User: What surface does this nanobody cover on its target, a cation transporter from Pseudomonas?
Target: MRLHELPLAVQAGQVKSLELISLEGGTYILTAVTAGNPLSVKDDNGVVLRLRSVEHARDLLQGVPELPFQLVHAEAHDQMCGMPPAASEPLRVPIAMRSAW
Starting nanobody: QVQLVESVGGLVQPGDSLRLSCAASGPDVALYNYAWFRQVPGKEREFVSHINVFLQTTYADSVEGRFTISRDSAKRTVYLQMNTLAPEDTAAYYCAAIERYSRYPSDPSEYESWGQGTLVTVSS

In silico complex, binder last:
Amino acid sequence: MRLHELPLAVQAGQVKSLELISLEGGTYILTAVTAGNPLSVKDDNGVVLRLRSVEHARDLLQGVPELPFQLVHAEAHDQMCGMPPAASEPLRVPIAMRSAW
Amino acid sequence: QVQLVESVGGLVQPGDSLRLSCAASGPDVALYNYAWFRQVPGKEREFVSHINVFLQTTYADSVEGRFTISRDSAKRTVYLQMNTLAPEDTAAYYCAAIERYSRYPSDPSEYESWGQGTLVTVSS
């Protein structure tokens, strides 16, 4: 999904939620959760967007209608010693799509 | 921090067209919002046009229908196509950029980065 398509897709009810996926090296990618396959958010050239922080993502998303938003830790590097050894699923944390003020 | 460089402007005749470009360099330039402003000596900078990351555009009333802003993320370039130029369009034209979302794109104080400007002269 291209970034410029995202506001209309949300407004049309095609996107159920957004996921911000934390990657190694302090970058994030944005995924649109649909009824079908989840779609990475891309620039106009089809390159997956890389975001610097949760705040950067929130600022960008001020132009998008509000919907459920989750931070996803795809790797164990953000997990302290409390994660069970048998856990196979990424940690998902609901977060505010807007800044607190 | 982005750096912005406008193309060379020019001297044109009334009714002519001219296309300005603004090359953006730096990290994350594809996620910036861009605008064109213009300034006549002795006056404040006047808003011309804005384009955001969603490709939504805004125009000053004085240029709507004659000017078109666009962006090309692959070339890291913002364009201003100026058609049906008139002597009142004579000004220094500035490219401006902001990464933050703004409800007031016509306000020059919202912008973080500016080009050096390029002169467009439309003969009378």
């Amino acid at each position: 999904m291209r970034l410029h398509e995202l506001p209309l897709a949300v407004q049309a009810g095609q996107v159920k939620s957004l996921e911000l996926i934390s990657l190694e090296g302090g970058t994030y990618i944005l995924t649109a959760v649909t009824a079908g396959n989840p779609l990475s958010v891309k620039d106009d050239n089809g390159v997956v967007l890389r975001l610097r922080s949760v705040e950067h993502a929130r600022d960008l998303l001020q132009g998008v209608p509000e919907l459920p938003f989750q931070l996803v830790h795809a790797e164990a590097h953000d997990q302290m010693c409390g994660m069970p050894p048998a856990a196979s699923e990424p940690l998902r944390v609901p977060i505010a799509m807007r800044s607190a003020w | 921090q982005v750096q912005l460089v406008e193309s060379v402007g020019g001297l044109v005749q009334p009714g002519d067209s001219l296309r300005l470009s603004c090359a953006a360099s730096g990290p994350d330039v594809a996620l910036y919002n861009y605008a064109w402003f213009r300034q006549v000596p002795g006056k404040e900078r006047e808003f011309v046009s804005h384009i955001n990351v969603f490709l939504q555009t805004t125009y000053a009333d004085s240029v709507e229908g004659r000017f078109t802003i666009s962006r090309d993320s692959a070339k890291r370039t913002v364009y201003l196509q100026m058609n049906t130029l008139a002597p009142e369009d004579t000004a220094a034209y500035y490219c401006a950029a902001i990464e933050r979302y703004s409800r007031y794109p016509s306000d020059p104080s919202e912008y973080e980065s500016w080009g050096q400007g390029t002169l467009v002269t439309v003969s009378s």

Model: It covers two helical stretches and a neighbouring loop. With each chain numbered sequentially, not by an antibody scheme, the target offers a largely nonpolar patch (Leu3, His4, Pro7, Gly63, Val64), Leu49, and polar Arg52, His56, Asp59 and Gln62. All structures and binding outcomes here are computed, and none is measured experimentally.

User: The first candidate has serine in place of Asp28, which salt-bridges target Arg52, and glutamine in place of Phe54, which lies against the nonpolar patch. Is that predicted to help, hurt or be neutral?

Model: It hurts, and no reliable pose emerges. Losing either the charge pair or the ring could be responsible.

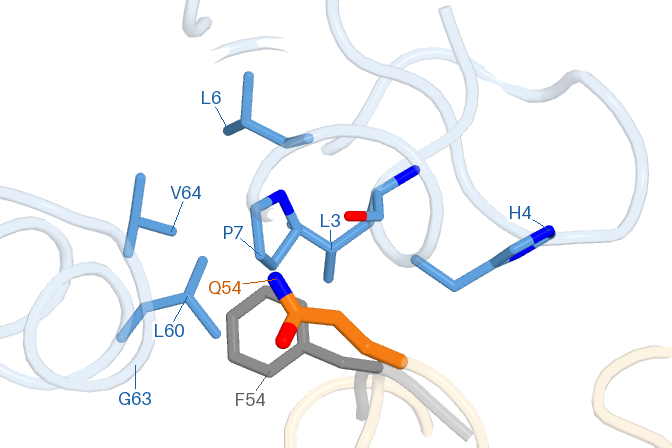
Glutamine in place of Phe54, overlaid on the earlier pose near target Leu3, His4 and Pro7, with the old side chain gray, the new orange and target residues blue. These views use one predicted model apiece and draw its polar contacts as dashes; the text follows the consensus of the predictions, so the two can differ.

User: Take isoleucine in place of Leu31, which touches target Leu49, and histidine in place of Phe54 on the patch. Weaker or stronger?

Model: Predicted weaker, with an uncertain placement. Histidine keeps a ring but is more polar, which may suit the patch poorly, though isoleucine's different branching could also matter.

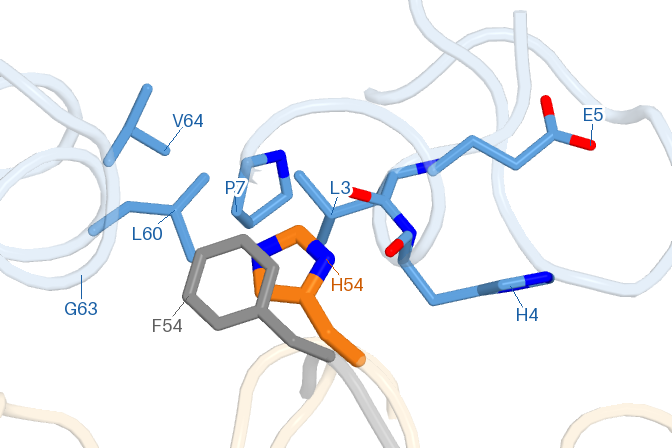
Histidine in place of Phe54, overlaid on the earlier pose near target Leu3, Pro7 and Val64.

User: Leu55 rests on target His4. How does glutamine in place of Leu55 rank against the working design, the best so far?

Model: Below it in predicted binding, without a settled pose. This lone swap suggests that the face of His4 prefers a nonpolar neighbour.

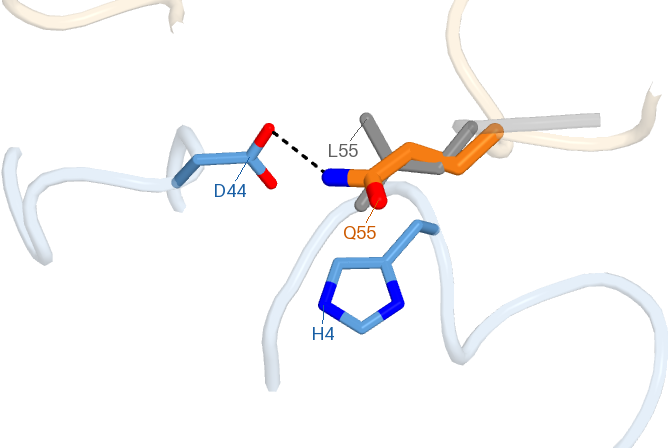
Glutamine in place of Leu55, with target His4 and Asp44.

User: Is binding expected to worsen with leucine in place of Phe54, on the patch, and tryptophan in place of Arg100, which grazes target Asp59?

Model: Yes, and the pose is unclear. Leucine may cover the patch less fully, or tryptophan may be too bulky.

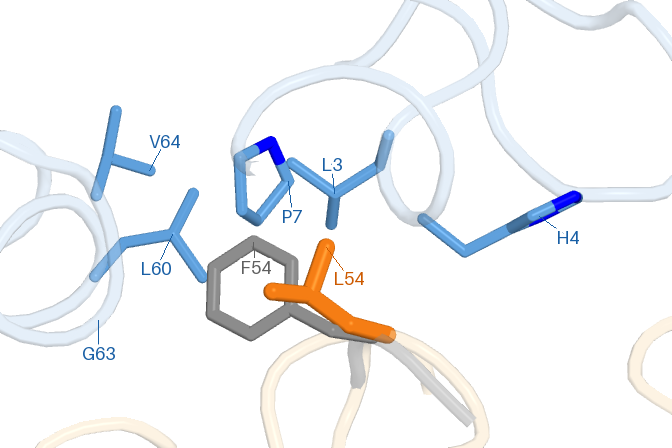
Leucine in place of Phe54, overlaid on the earlier pose near target Leu3, Pro7 and Val64.

User: Does the nanobody bind more tightly or loosely with valine in place of Phe54 and methionine in place of Leu55, both neighbours of target His4?

Model: More loosely, by prediction, with no dependable pose. Both replacements are hydrophobic, so shape probably matters too, though either could be at fault.

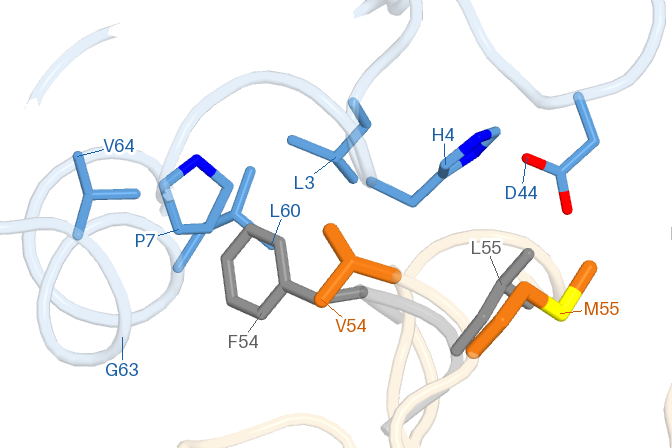
Valine in place of Phe54 and methionine in place of Leu55, overlaid on the earlier pose near target Leu3, His4 and Pro7.

User: Neither Val29 nor Ile98 steadily touches the target. Do threonine in place of Val29 and glutamine in place of Ile98 compromise recognition?

Model: Yes, predicted recognition suffers, and the placement is doubtful. Direct contacts offer no explanation.

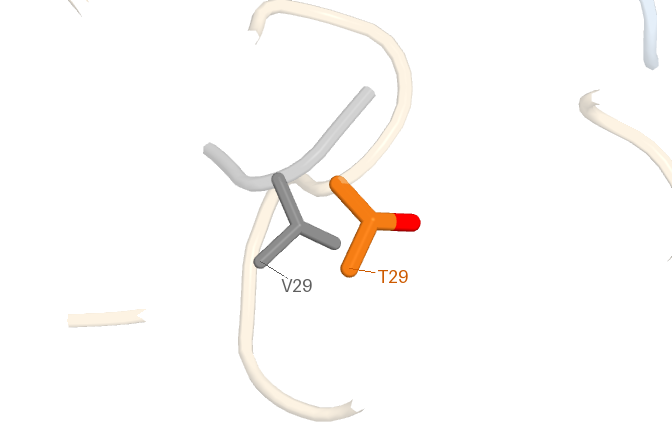
Threonine in place of Val29, with no target residue near enough to draw.

User: Val53 sits against target Leu3. Rate threonine in place of Val53: helpful, harmful or neutral?

Model: Harmful in the prediction, leaving no trustworthy pose. Threonine is about valine's size but exchanges a methyl for a hydroxyl, probably a poor partner for leucine.

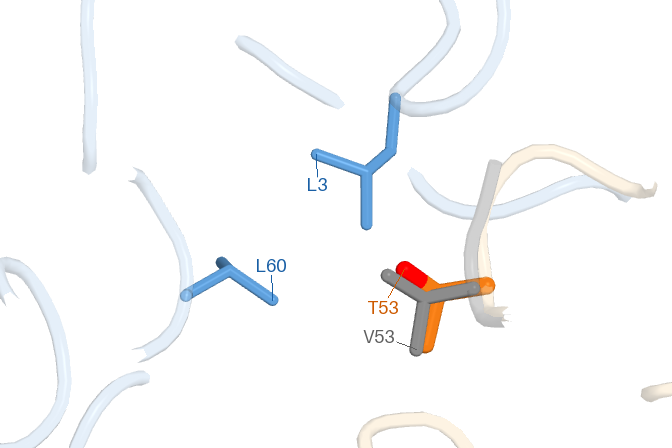
Threonine in place of Val53, overlaid on the earlier pose near target Leu3 and Leu60.

User: Ala30 has no lasting target contact. Weaker or stronger with threonine in place of Ala30?

Model: Predicted stronger, so this becomes the working design. Thr30 brushes target Asp43, while hydrogen bonds from binder Glu99 to target His56 and from the binder's Tyr101 backbone to target Asp59 disappear. The larger side chain may fill space at the rim, but so light a contact explains little.

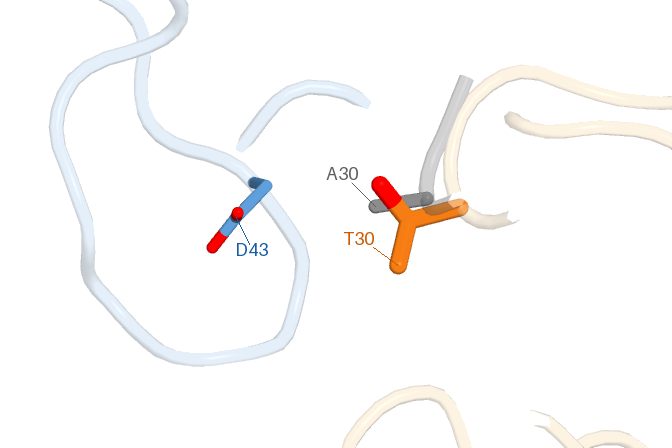
Threonine in place of Ala30, with target Asp43.

User: Leu55 lies on target His4, and Arg100 now on target Asp59. Where do lysine in place of Leu55 and glutamine in place of Arg100 rank together?

Model: Far below the working design in predicted binding, with no clear pose. One swap puts a charge on a nonpolar contact and the other removes a positive charge beside an acid; either could be costly.

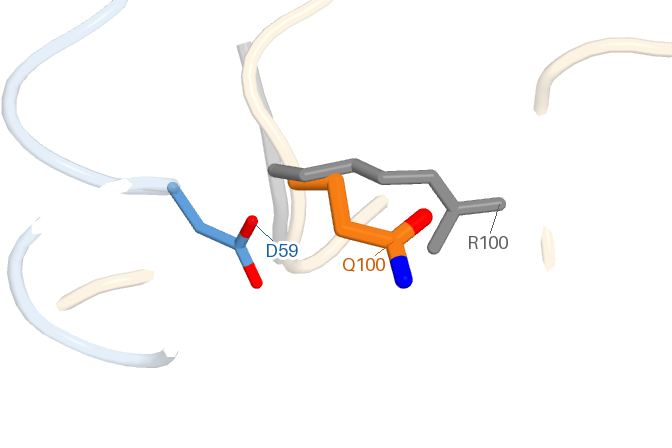
Glutamine in place of Arg100, overlaid on the earlier pose near target Asp59.

User: Ile98 and Tyr104 make no steady target contact. Will lysine in place of Ile98 with arginine in place of Tyr104 bind worse?

Model: No, better by prediction, and both are kept. Neither new residue holds the target, but the binder's Tyr101 backbone regains its hydrogen bond to target Asp59, and binder Arg103 gains one to target Gln62. The pair may act indirectly by reshaping CDR3, the third binding loop.

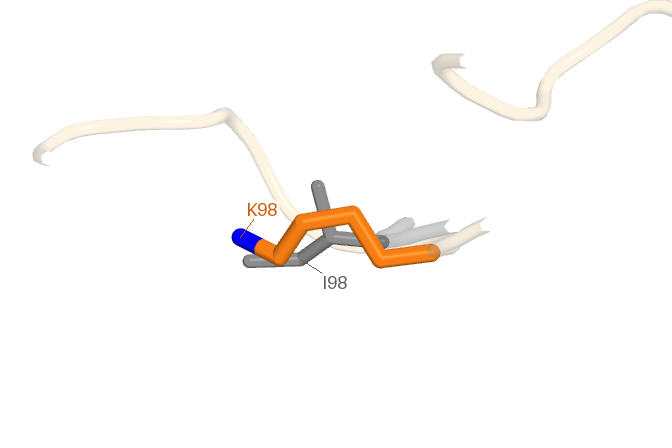
Lysine in place of Ile98, with no target residue near enough to draw.

User: Glu99 forms a salt bridge with target Arg52. Tighter or looser with tyrosine in place of Glu99?

Model: Much looser, the prediction says, and no convincing pose remains. The salt bridge cannot form, but the trouble may instead be fitting a rigid, bulky ring here.

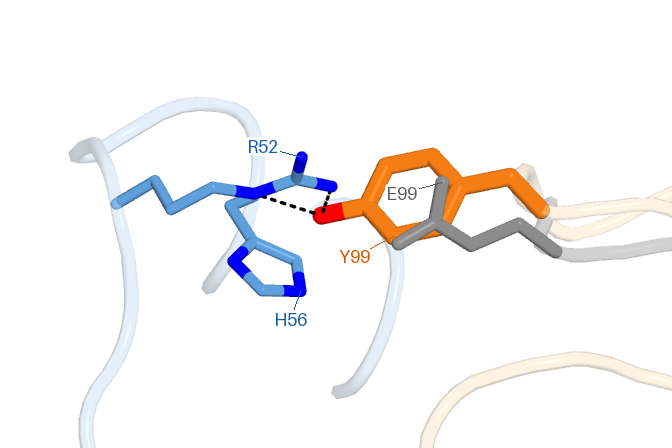
Tyrosine in place of Glu99, with target Arg52 and His56.

User: Val29 has no steady target contact, while Arg100 now packs and forms a salt bridge with target Asp59. Do threonine in place of Val29 and tyrosine in place of Arg100 compromise recognition?

Model: No, predicted recognition improves, and both carry forward. Tyr100 hydrogen-bonds to target Arg52 and His56 and nestles against His56, Asp59 and Leu60. Binder Leu31 also reaches target Leu60, although the Tyr101 backbone bond is lost again. Thr29 stays out of contact, so a ring that packs on the helix while offering a hydroxyl is the likelier cause, but the swap is not isolated.

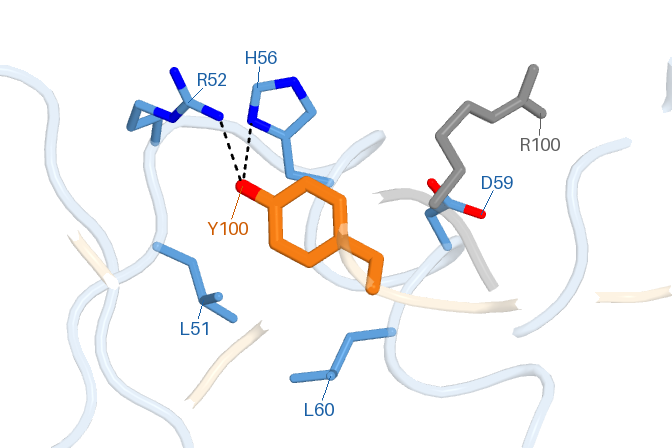
Tyrosine in place of Arg100, with target Arg52, His56, Asp59 and Leu60.

User: Glu99 still pairs with target Arg52. Does methionine in place of Glu99 help, hurt or do neither?

Model: It is predicted to help, and joins the working design. Met99 only skims target Asp59, and both the salt bridge and binder Arg103's bond to target Gln62 go. The charge pair is therefore dispensable in this setting. A flexible, neutral chain may fit where tyrosine does not, while removing a negative charge near Asp59.

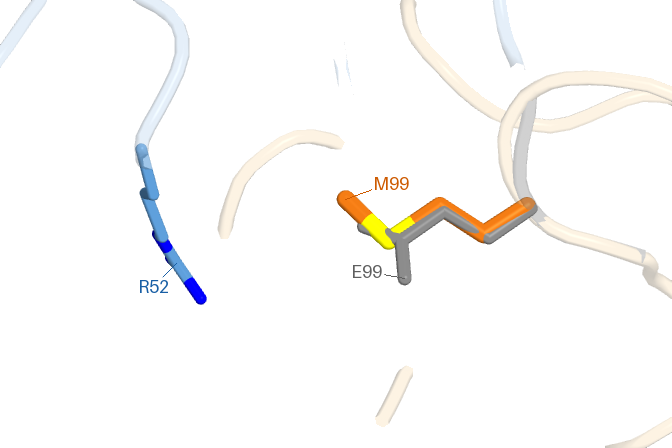
Methionine in place of Glu99, with target Arg52.

User: Thr30 lightly touches target Asp43 and Asn45, and Thr57 has no steady contact. Weaker or stronger with serine in place of Thr30 and alanine in place of Thr57?

Model: Predicted weaker. Ser30 packs against Asp43, Ala57 stays clear, and binder Ser73 gains a backbone hydrogen bond to target Asn45. These added contacts do not account for the decline.

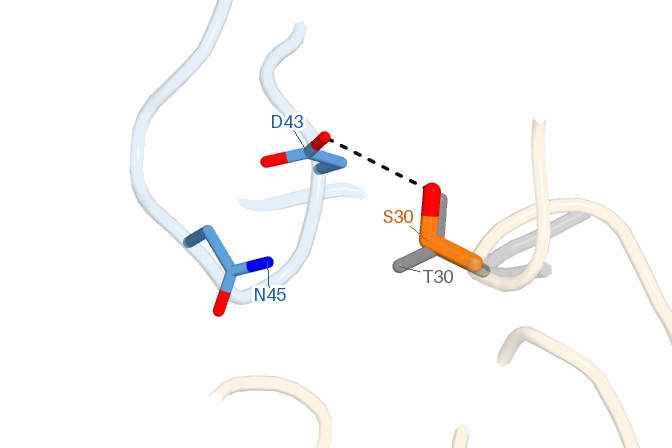
Serine in place of Thr30, with target Asp43 and Asn45.

User: How does serine in place of Thr30 rank alone, at that same spot beside target Asp43 and Asn45?

Model: Below the working design in predicted binding. Ser30 just grazes Asp43 and misses Asn45, though binder Arg103 recovers its bond to target Gln62. With threonine outranking both alanine and serine, its branched shape probably helps fill the rim or steady the loop.

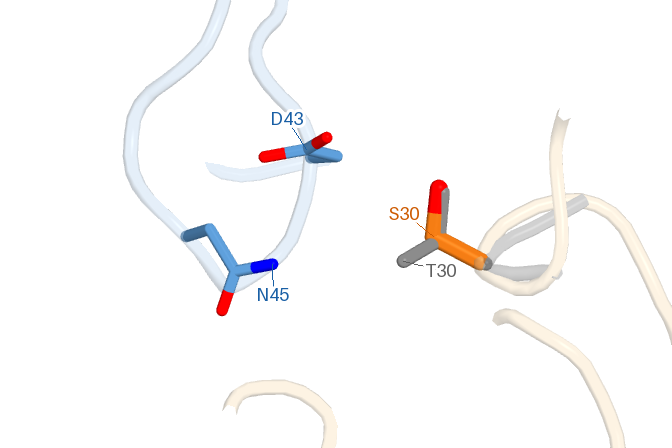
Serine in place of Thr30 alone, with target Asp43 and Asn45.

User: Pro27 has no steady contact, and Val53 meets target Leu3. Is binding worse with arginine in place of Pro27 and threonine in place of Val53?

Model: Yes, predicted to be far worse. Arg27 finds no stable partner, and Thr53 lies against target Leu60 instead of Leu3. This agrees with the earlier threonine result, though losing proline may also loosen its loop.

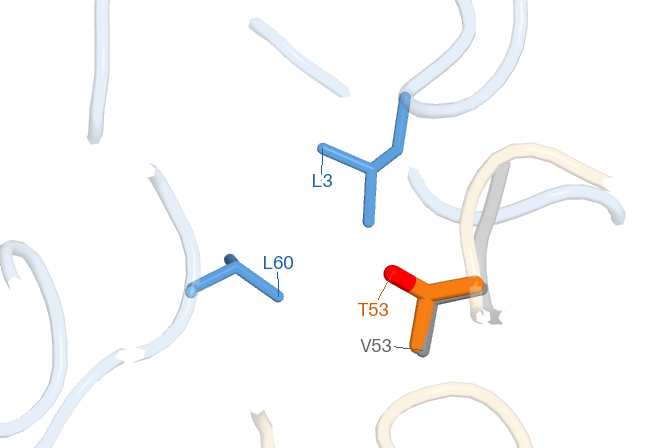
Threonine in place of Val53, with target Leu3 and Leu60.

User: Which design is best overall, and what does this target want?

Model: The best carries Thr29, Thr30, Lys98, Met99, Tyr100 and Arg104. Its predicted binding is far better than the starting design's, and its modelled interface is confident.
Final nanobody: QVQLVESVGGLVQPGDSLRLSCAASGPDTTLYNYAWFRQVPGKEREFVSHINVFLQTTYADSVEGRFTISRDSAKRTVYLQMNTLAPEDTAAYYCAAKMYYSRRPSDPSEYESWGQGTLVTVSS

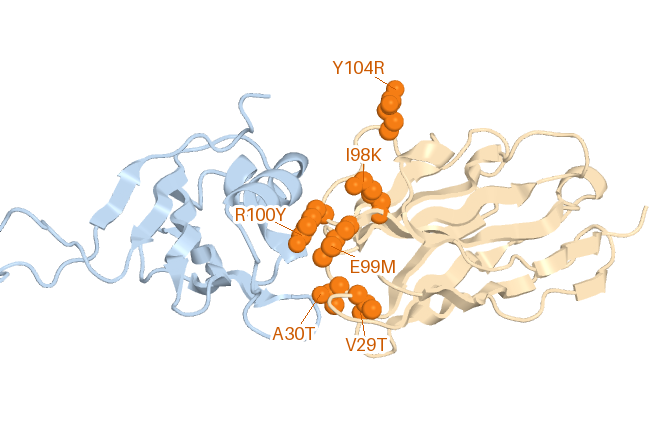
The final complex, with the target pale blue, the binder pale orange and side chains that differ from the start as orange spheres.

The predictions favor a nonpolar CDR2 on the target's hydrophobic patch: binder Val53 on Leu3, Leu55 on His4, and Phe54 spanning Leu3, His4, Pro7, Gly63 and Val64. Every candidate replacing Phe54 fares worse, although each carries a second swap.

Along the neighbouring helix they favor aromatic packing, with binder Tyr100 on target His56, Asp59 and Leu60, hydrogen-bonded to His56, and binder Tyr101 on target Gln62 and Gly63. Binder Leu31 covers target Leu49 and Leu60, while framework Ser73 and Ala74 hydrogen-bond to target Asp44 and Asn45, respectively.

They also favor threonine at binder position 30, flexible methionine at 99, and Lys98 with Arg104 as a pair. They disfavor polar side chains at 53 and 55, a bulky ring at 99, and trimming Thr30 to serine. Salt bridges need not be preserved for their own sake, since the best predicted interface relies on packing and hydrogen bonds.